# Notebook: Nanobody Mutations Against a Clostridial Acylphosphatase

The target is an acylphosphatase from Clostridia; the sequence shown may be one domain of it.

Target sequence: MKIRKKLVFYGEVQGVGFRYRAYYIAQSLDLAGWVYNRWDGNVEMEVEGEQTAITSLIARLKTAPFLRIDRVEQEEIPVKNESGFRVMD

Starting nanobody, the first working design: QVQLQESGGGLVQAGGSLRLSCAASGITISTLLLAWYRQTPGKQRERIAIIASRGRTKYVDSVKGRFTISRDDAKNTMYLQMNSLIPEDTAVYYCNLLDRSTGDGPNFWGRGTQVTVSS

Co-folded model of the target and the binder:
Amino acid sequence: MKIRKKLVFYGEVQGVGFRYRAYYIAQSLDLAGWVYNRWDGNVEMEVEGEQTAITSLIARLKTAPFLRIDRVEQEEIPVKNESGFRVMD
Amino acid sequence: QVQLQESGGGLVQAGGSLRLSCAASGITISTLLLAWYRQTPGKQRERIAIIASRGRTKYVDSVKGRFTISRDDAKNTMYLQMNSLIPEDTAVYYCNLLDRSTGDGPNFWGRGTQVTVSS
């Protein structure tokens, strides 16, 4: 039931409010994890919770204005039983 | 008022070379991630080369070995050296400056310069 995924978002995803959107969506869906701006202009995330909530997070990010997601790499990883979702700097 | 001025585009025969420049004013590039994008009509713009503040680079496969991105922080300018050009490289080329160190830091685009590669 609870799963954890590592995600990498490729595209025009930095400097466009992506991490703020991810934070608020994840909180609304009771997801735990973190989001981080990679050196190469892409965004990295770990997210933990219900599969349907993770799917909804990705879908809502794909439809957000002003950003463009070209590809999402996904990998299921072991759960860490974390609480809260944070923006990493 | 940040301004990005691309230059160096134009018409060139296949197999030829061009060097694009992007001069920035109103912002210091030394801490920024710099990129070149290109766009052909009817397609989404594509990031083809990036260079980090410390000089690390990354390229899309279609330009590896032919294109070289560089930066001259003292001149507040970045460059794209394009060698062995092919007609498929025909596009409008844009420079992009991005501040990764702040959440939604500056994201600036140039107006673009046309590159046309004839056979």

Residues are numbered sequentially along each chain as shown. All structures and outcomes here were computed, not measured: each effect reflects how a structure prediction model rated the interface.

## Step 1: Arg100Ser

Entry type: variant. Change: Arg100Ser. Verdict: predicted to be strongly destabilizing for binding. Arg100 sits in CDR3, the nanobody's third binding loop. In the working design its side chain hydrogen-bonded to the backbone of the target's Arg38 and lay against the target's Arg38 and Trp39. Ser100 had no reliably placed contacts in the model. A likely reason is size: serine is too small to replace both the hydrogen bonding and the broad contact of arginine. The working design kept Arg100.

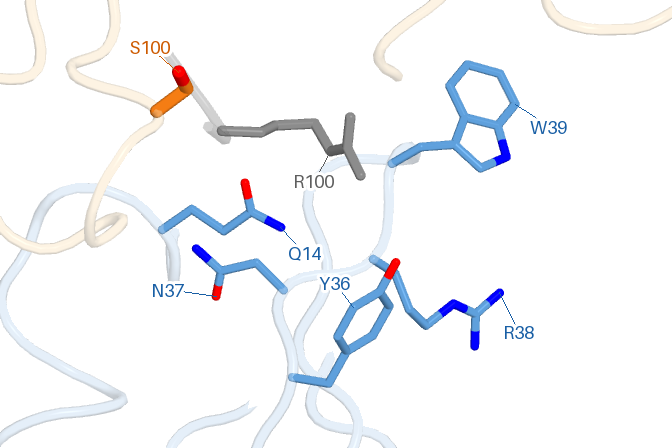
Close-up of Arg100Ser, with the old side chain in gray, the new one in orange and target residues, including Arg38 and Trp39, in blue. Throughout, dashed lines are the polar contacts of just the one model drawn; the text follows the consensus of the predictions, so the two can differ.

## Step 2: Asn107Asp

The Asn107Asp mutation was predicted to make binding much weaker. Asn107, also in CDR3, rested against the target's Gly15, part of a loop running through Gln14, Gly15 and Val16. The model could not settle Asp107 in a dependable position there. Asparagine and aspartate are nearly the same size, so the added negative charge is the likelier problem, perhaps because this stretch of the target offers it no positive partner. Asn107 stayed in the working design.

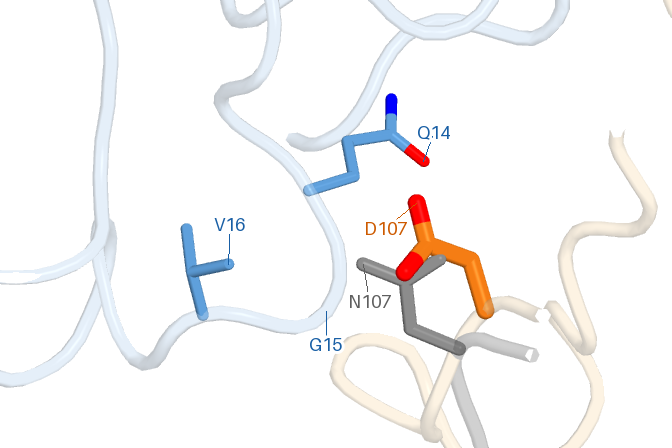
Close-up of Asn107Asp beside the target's Gln14, Gly15 and Val16.

## Step 3: Asn107His

Quick pass on Asn107His: it seemed to hurt binding, by the model's estimate. The drop was clear but less severe than with aspartate at the same position. His107 still lay against the target's Gly15, and its side chain gained a hydrogen bond to the backbone of Gln14. Elsewhere, the binder's Trp109 lost its contact with the target's Glu12. Histidine's larger ring may fit less easily than asparagine's compact, neutral side chain, so that the new hydrogen bond did not pay for the change. The mutation was not carried forward.

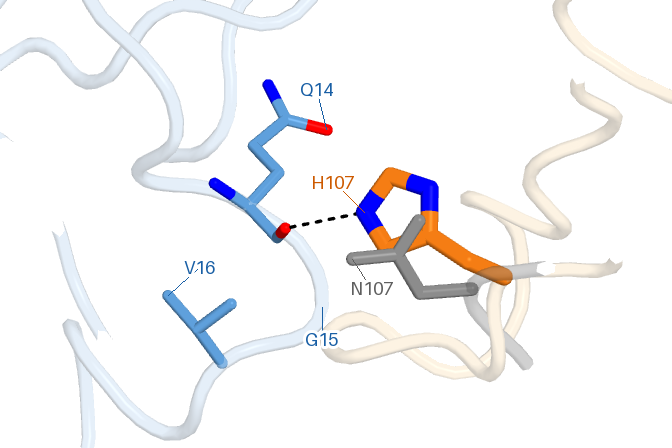
Close-up of Asn107His beside the target's Gln14, Gly15 and Val16.

## Step 4: Arg100Lys

Binding of the nanobody to the target, given Arg100Lys, was predicted to drop sharply. The working design still had Arg100 bonded to the backbone of the target's Arg38 and resting against Arg38 and Trp39. Lys100 keeps the positive charge and much of the length, yet the model gave it no trustworthy placement. Charge alone therefore seems insufficient here. Arginine's wider, flatter end group, with more capacity for hydrogen bonds, is a plausible difference, and one that serine lacked too. Arg100 remained.

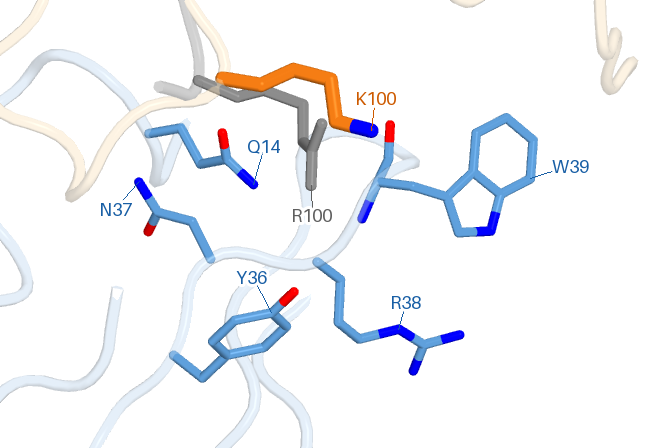
Close-up of Arg100Lys, laid onto the earlier design's pose, near the target's Arg38 and Trp39.

## Step 5: Asp104Ala

It seemed that the Asp104Ala variant would bind the target about as strongly as the working design, according to the prediction. Asp104 is a CDR3 residue whose side chain hydrogen-bonded to the backbone of the target's Gly17 and touched that glycine. Ala104 gave up both, leaving only a faint contact with the target's Tyr20. Alanine has no polar group to replace the lost bond, but the predicted cost was negligible, and the contacts do not explain why. With no gain to bank, the working design kept Asp104.

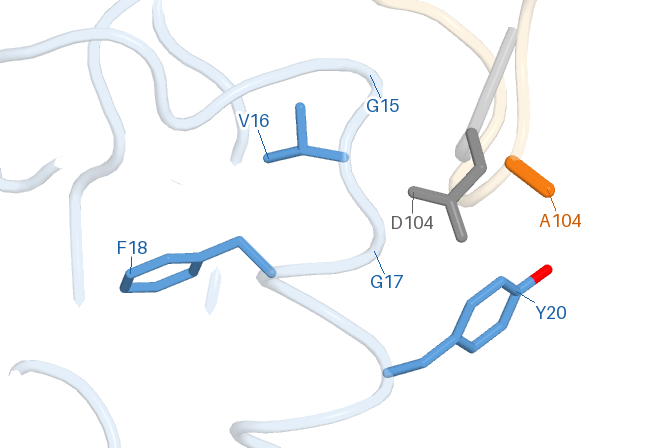
Close-up of Asp104Ala, with the target's Gly17 and Tyr20 among the residues drawn.

## Step 6: Arg56Trp

Entry type: variant. Change: Arg56Trp. Verdict: strongly destabilizing for binding, as modelled. Arg56 belongs to CDR2, the second binding loop, and its side chain lay along the target's Trp39. A tryptophan might have been expected to stack on another tryptophan, but the model found no reliable position for Trp56. The swap removes a positive charge and adds a bulky aromatic ring; either could matter, and the contacts do not separate them. Arg56 was retained.

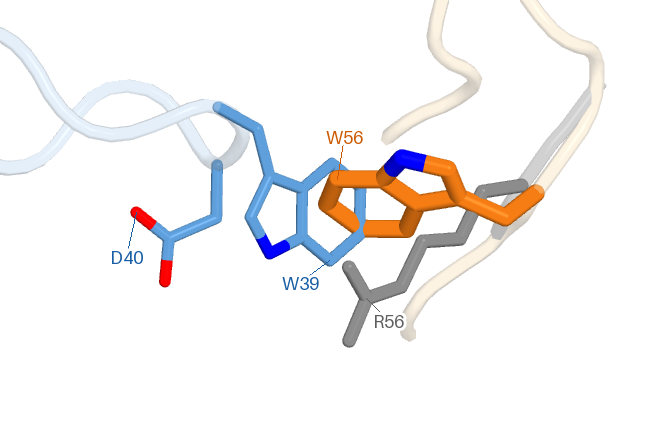
Close-up of Arg56Trp, laid onto the earlier design's pose, near the target's Trp39 and Asp40.

## Step 7: Leu98Met

The Leu98Met mutation was expected to make binding weaker, by a clear margin. Leu98, near the start of CDR3, nestled against the target's Gln14. Met98 made only marginal contact with that residue. The binder's Arg47 picked up a contact with the target's Gly41, but this did not offset the change. Both side chains are hydrophobic, so the difference probably lies in shape: methionine is longer and more flexible than the compact, branched leucine. The working design went on with Leu98.

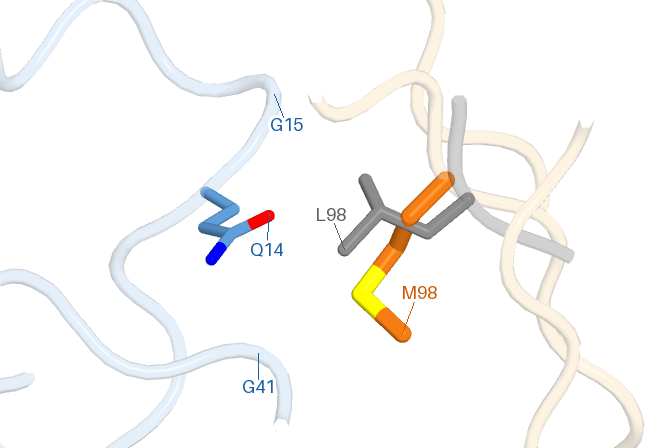
Close-up of Leu98Met, with the target's Gln14, Gly15 and Gly41.

## Step 8: Leu32Met

Quick pass on Leu32Met: it seemed to help binding, in the model's view, by a clear margin. Residue 32 lies in CDR1, the first binding loop, and had no steady contact with the target either before or after the change. The visible difference was elsewhere: the side chain of the binder's Arg100 gained a hydrogen bond to the target's Gln14. Any benefit therefore appears indirect, perhaps through a small shift in how the loops settle around methionine's more flexible chain. Met32 was carried forward into the working design.

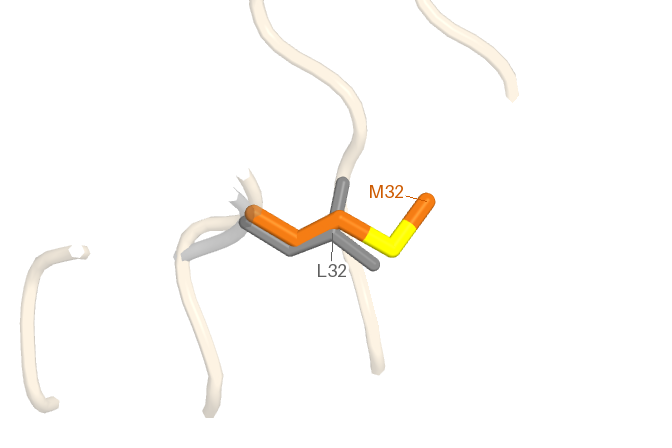
Close-up of Leu32Met, where no target residue is close enough to be drawn.

## Step 9: Gly105Leu

Binding to the target, given Gly105Leu, was predicted to drop clearly. Gly105 is in CDR3 and only grazed the target's Gly15; Leu105 did the same. What disappeared was the hydrogen bond between the binder's Arg100 and the target's Gln14. Leucine adds bulk and takes away glycine's unusual backbone freedom, which may have disturbed the loop that carries Arg100. The working design kept Gly105, along with Met32.

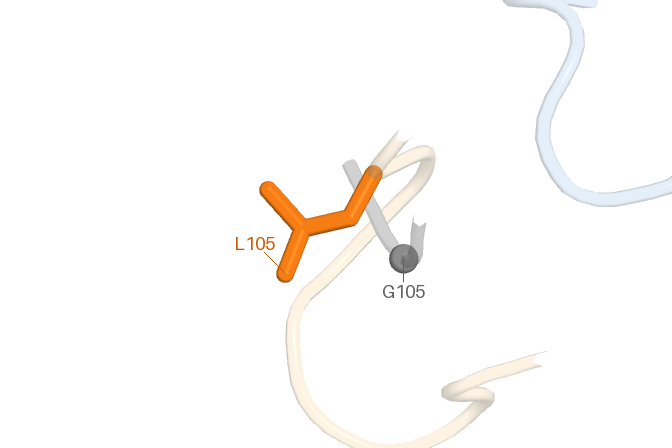
Close-up of Gly105Leu, where no target residue is close enough to be drawn.

## Step 10: Pro106Ile

It seemed that the Pro106Ile variant would bind the target more strongly than the working design, a clear predicted gain. Pro106, in CDR3, had no steady target contact, and Ile106 only brushed the target's Gly15. Its neighbor Asp104 changed more: it formed a backbone-to-backbone hydrogen bond with the target's Gly15, a side-chain hydrogen bond to the backbone of Val16, and steady contact with Gly17. In exchange, Leu33 lost its contact with the target's Asp40, and Arg100 its contact with Trp39. Removing proline's rigid ring may have let the loop settle closer. Ile106 joined Met32 in the working design.

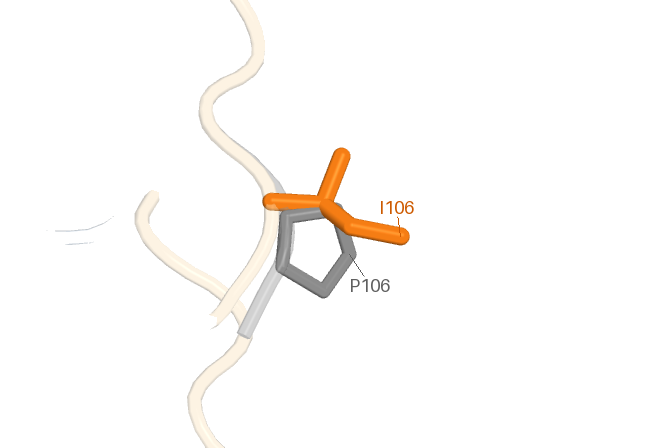
Close-up of Pro106Ile, where no target residue is close enough to be drawn.

## Step 11: Ala52Asp

Entry type: variant. Change: Ala52Asp. Verdict: predicted to be stabilizing for binding, by a clear margin. Position 52 is in CDR2, where Ala52 lay against the target's Trp39. Asp52 kept that contact, and the binder's Arg100 regained its own contact with the same tryptophan. Aspartate brings a negative charge, but no new polar contact from it appeared, so the listed contacts explain the gain only in part. Asp52 was carried forward with Met32 and Ile106.

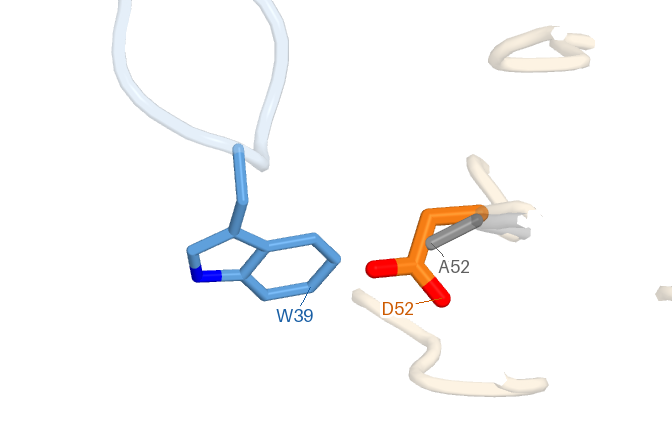
Close-up of Ala52Asp beside the target's Trp39.

## Step 12: Arg100Leu

The Arg100Leu mutation was predicted to make binding much weaker. By now Arg100 hydrogen-bonded through its side chain to the target's Gln14 and to the backbone of Arg38 and Trp39, while also lying against Trp39. Leu100 kept only slight contact with the target's Gln14 and Asn37. The binder's Ile50 and Lys58 lost their contacts with Trp39 as well. Leucine is hydrophobic and cannot form side-chain hydrogen bonds, a likely reason for the loss. The working design kept Arg100.

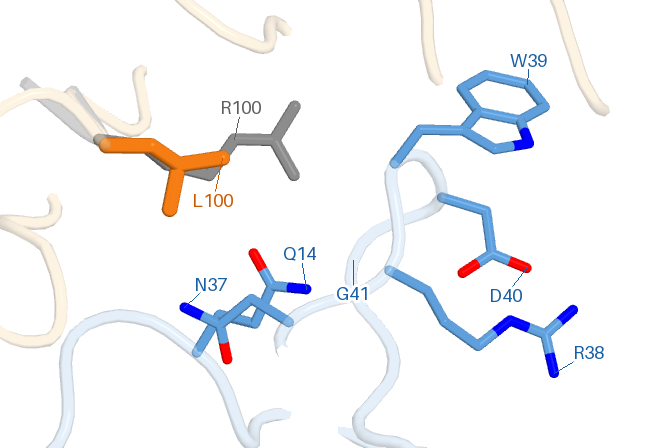
Close-up of Arg100Leu, with the target's Gln14, Asn37, Arg38 and Trp39 among the residues drawn.

## Step 13: Arg56Phe

Quick pass on Arg56Phe: it seemed to hurt binding badly, again only as a prediction. Unlike Trp56 earlier, Phe56 did find a settled position and rested against the target's Trp39, just as Arg56 had. Keeping that contact was evidently not enough for the model. Losing arginine's positive charge is an explanation that would fit both aromatic replacements, but no charged partner for Arg56 appeared among the contacts, so the reason remains open. Arg56 stayed.

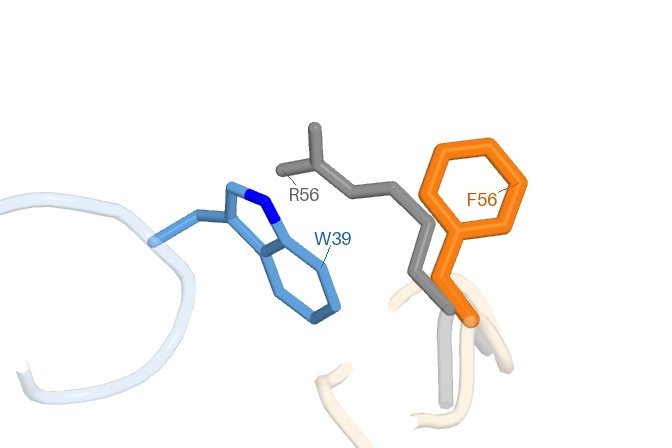
Close-up of Arg56Phe beside the target's Trp39.

## Step 14: Leu98Asn

Binding to the target, given Leu98Asn, was modelled to drop sharply. Leu98 had kept its hydrophobic contact with the target's Gln14. Asn98 replaced it with a side-chain hydrogen bond to the same residue, a seemingly fair trade. Around it, though, Arg100 lost both its hydrogen bond to Gln14 and its contact with Trp39, and Ile50 lost its contact with Trp39. New contacts from Leu33, Arg47 and Arg100 did not make up for this. Asparagine's polarity probably suits this spot less well than leucine's compact hydrophobic surface. Leu98 was kept.

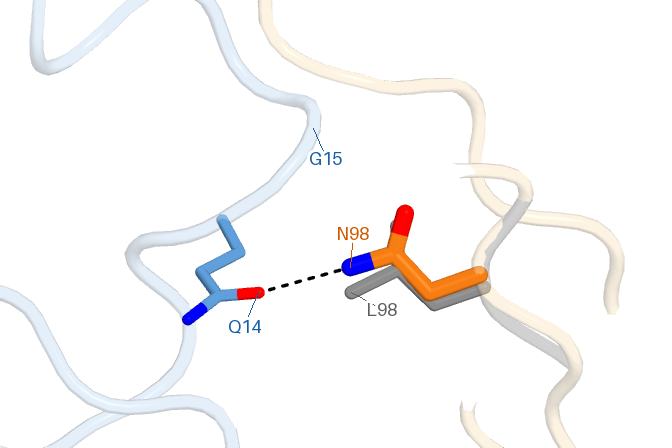
Close-up of Leu98Asn beside the target's Gln14 and Gly15.

## Step 15: Ile50Ser

It seemed that the Ile50Ser variant would bind the target far less strongly than the working design, as computed. Ile50, in CDR2, pressed against the target's Trp39 and Asp40; Ser50 managed only a light touch on Asp40. Lys58 also lost its contact with Trp39, and Arg100 its hydrogen bond to that residue's backbone. Leu33 regained contact with Asp40, while Arg100 and Asp104 formed new hydrogen bonds to Asn37. The likely cost was hydrophobic surface, since serine is small and polar. Ile50 remained.

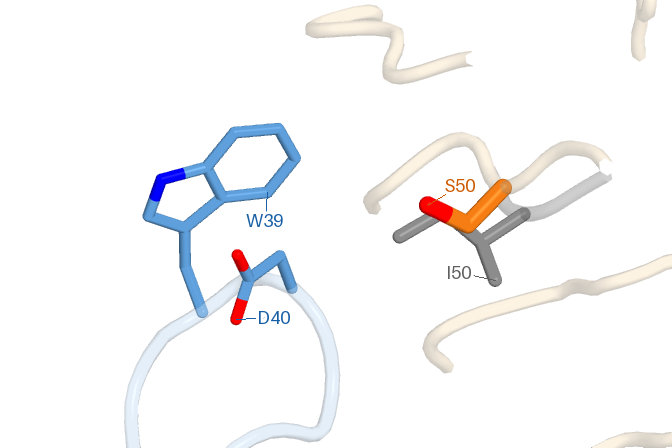
Close-up of Ile50Ser beside the target's Trp39 and Asp40.

## Step 16: Leu33Pro

Entry type: variant. Change: Leu33Pro. Verdict: clearly destabilizing for binding, by prediction. Leu33, in CDR1, made only light contact with the target's Trp39, Asp40 and Gly41 in the working design, and Pro33 made none that held. Ile50 lost its contact with Trp39, and Arg100 lost both its contact with that residue and its hydrogen bond to the backbone there. Arg47 gained contact with Gly41. Proline's rigid ring may have disturbed the loop, with effects reaching its neighbors. The working design kept Leu33.

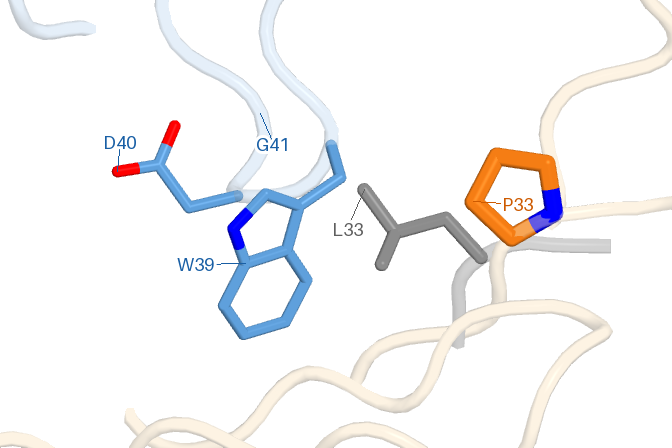
Close-up of Leu33Pro beside the target's Trp39, Asp40 and Gly41.

## The final design

The best design overall carried Leu32Met, Pro106Ile and Ala52Asp, and was predicted to bind far better than the starting nanobody.

Final nanobody: QVQLQESGGGLVQAGGSLRLSCAASGITISTMLLAWYRQTPGKQRERIAIIDSRGRTKYVDSVKGRFTISRDDAKNTMYLQMNSLIPEDTAVYYCNLLDRSTGDGINFWGRGTQVTVSS

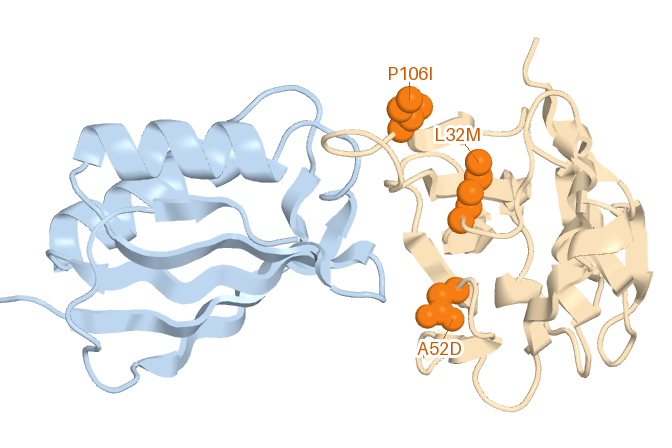
The whole final complex, with the target in pale blue, the binder in pale orange and the side chains that differ from the start as orange spheres.

## What this target wants from a binder

The predictions favored a binder that surrounds the target's Trp39 and reaches into the loop from Gln14 to Gly17. Arg100 was central: serine, lysine and leucine all did much worse, so the position seems to need arginine's hydrogen bonding and broad contact together, not just charge or hydrophobicity.

Against Trp39, the predictions favored hydrophobic Ile50 over small, polar serine, and Arg56 over either aromatic tried. Asp52 was preferred to alanine, though the reason is only partly visible. Against Gln14, position 98 favored leucine's compact hydrophobic shape over flexible methionine and, more strongly, over polar asparagine. Position 107 favored small, neutral asparagine, with a negative charge faring worse than histidine.

Some useful changes barely met the target. Met32 and Ile106 were each favored when introduced alone, apparently by helping neighboring residues. Leucine at Gly105 and proline at Leu33 were disfavored, which advises caution with bulk or rigidity in these loops. Asp104 is less certain: alanine cost almost nothing there, but that was tested before Pro106Ile gave the aspartate more contacts.

Other contacts were never tested by mutation. Arg45 formed a salt bridge with the target's Glu12, Lys58 formed one with Asp40, and Arg47 hydrogen-bonded to Gly11 and Asn42. Opposite charges suit those acidic residues, so keeping them is sensible, but their importance is inferred from contacts alone.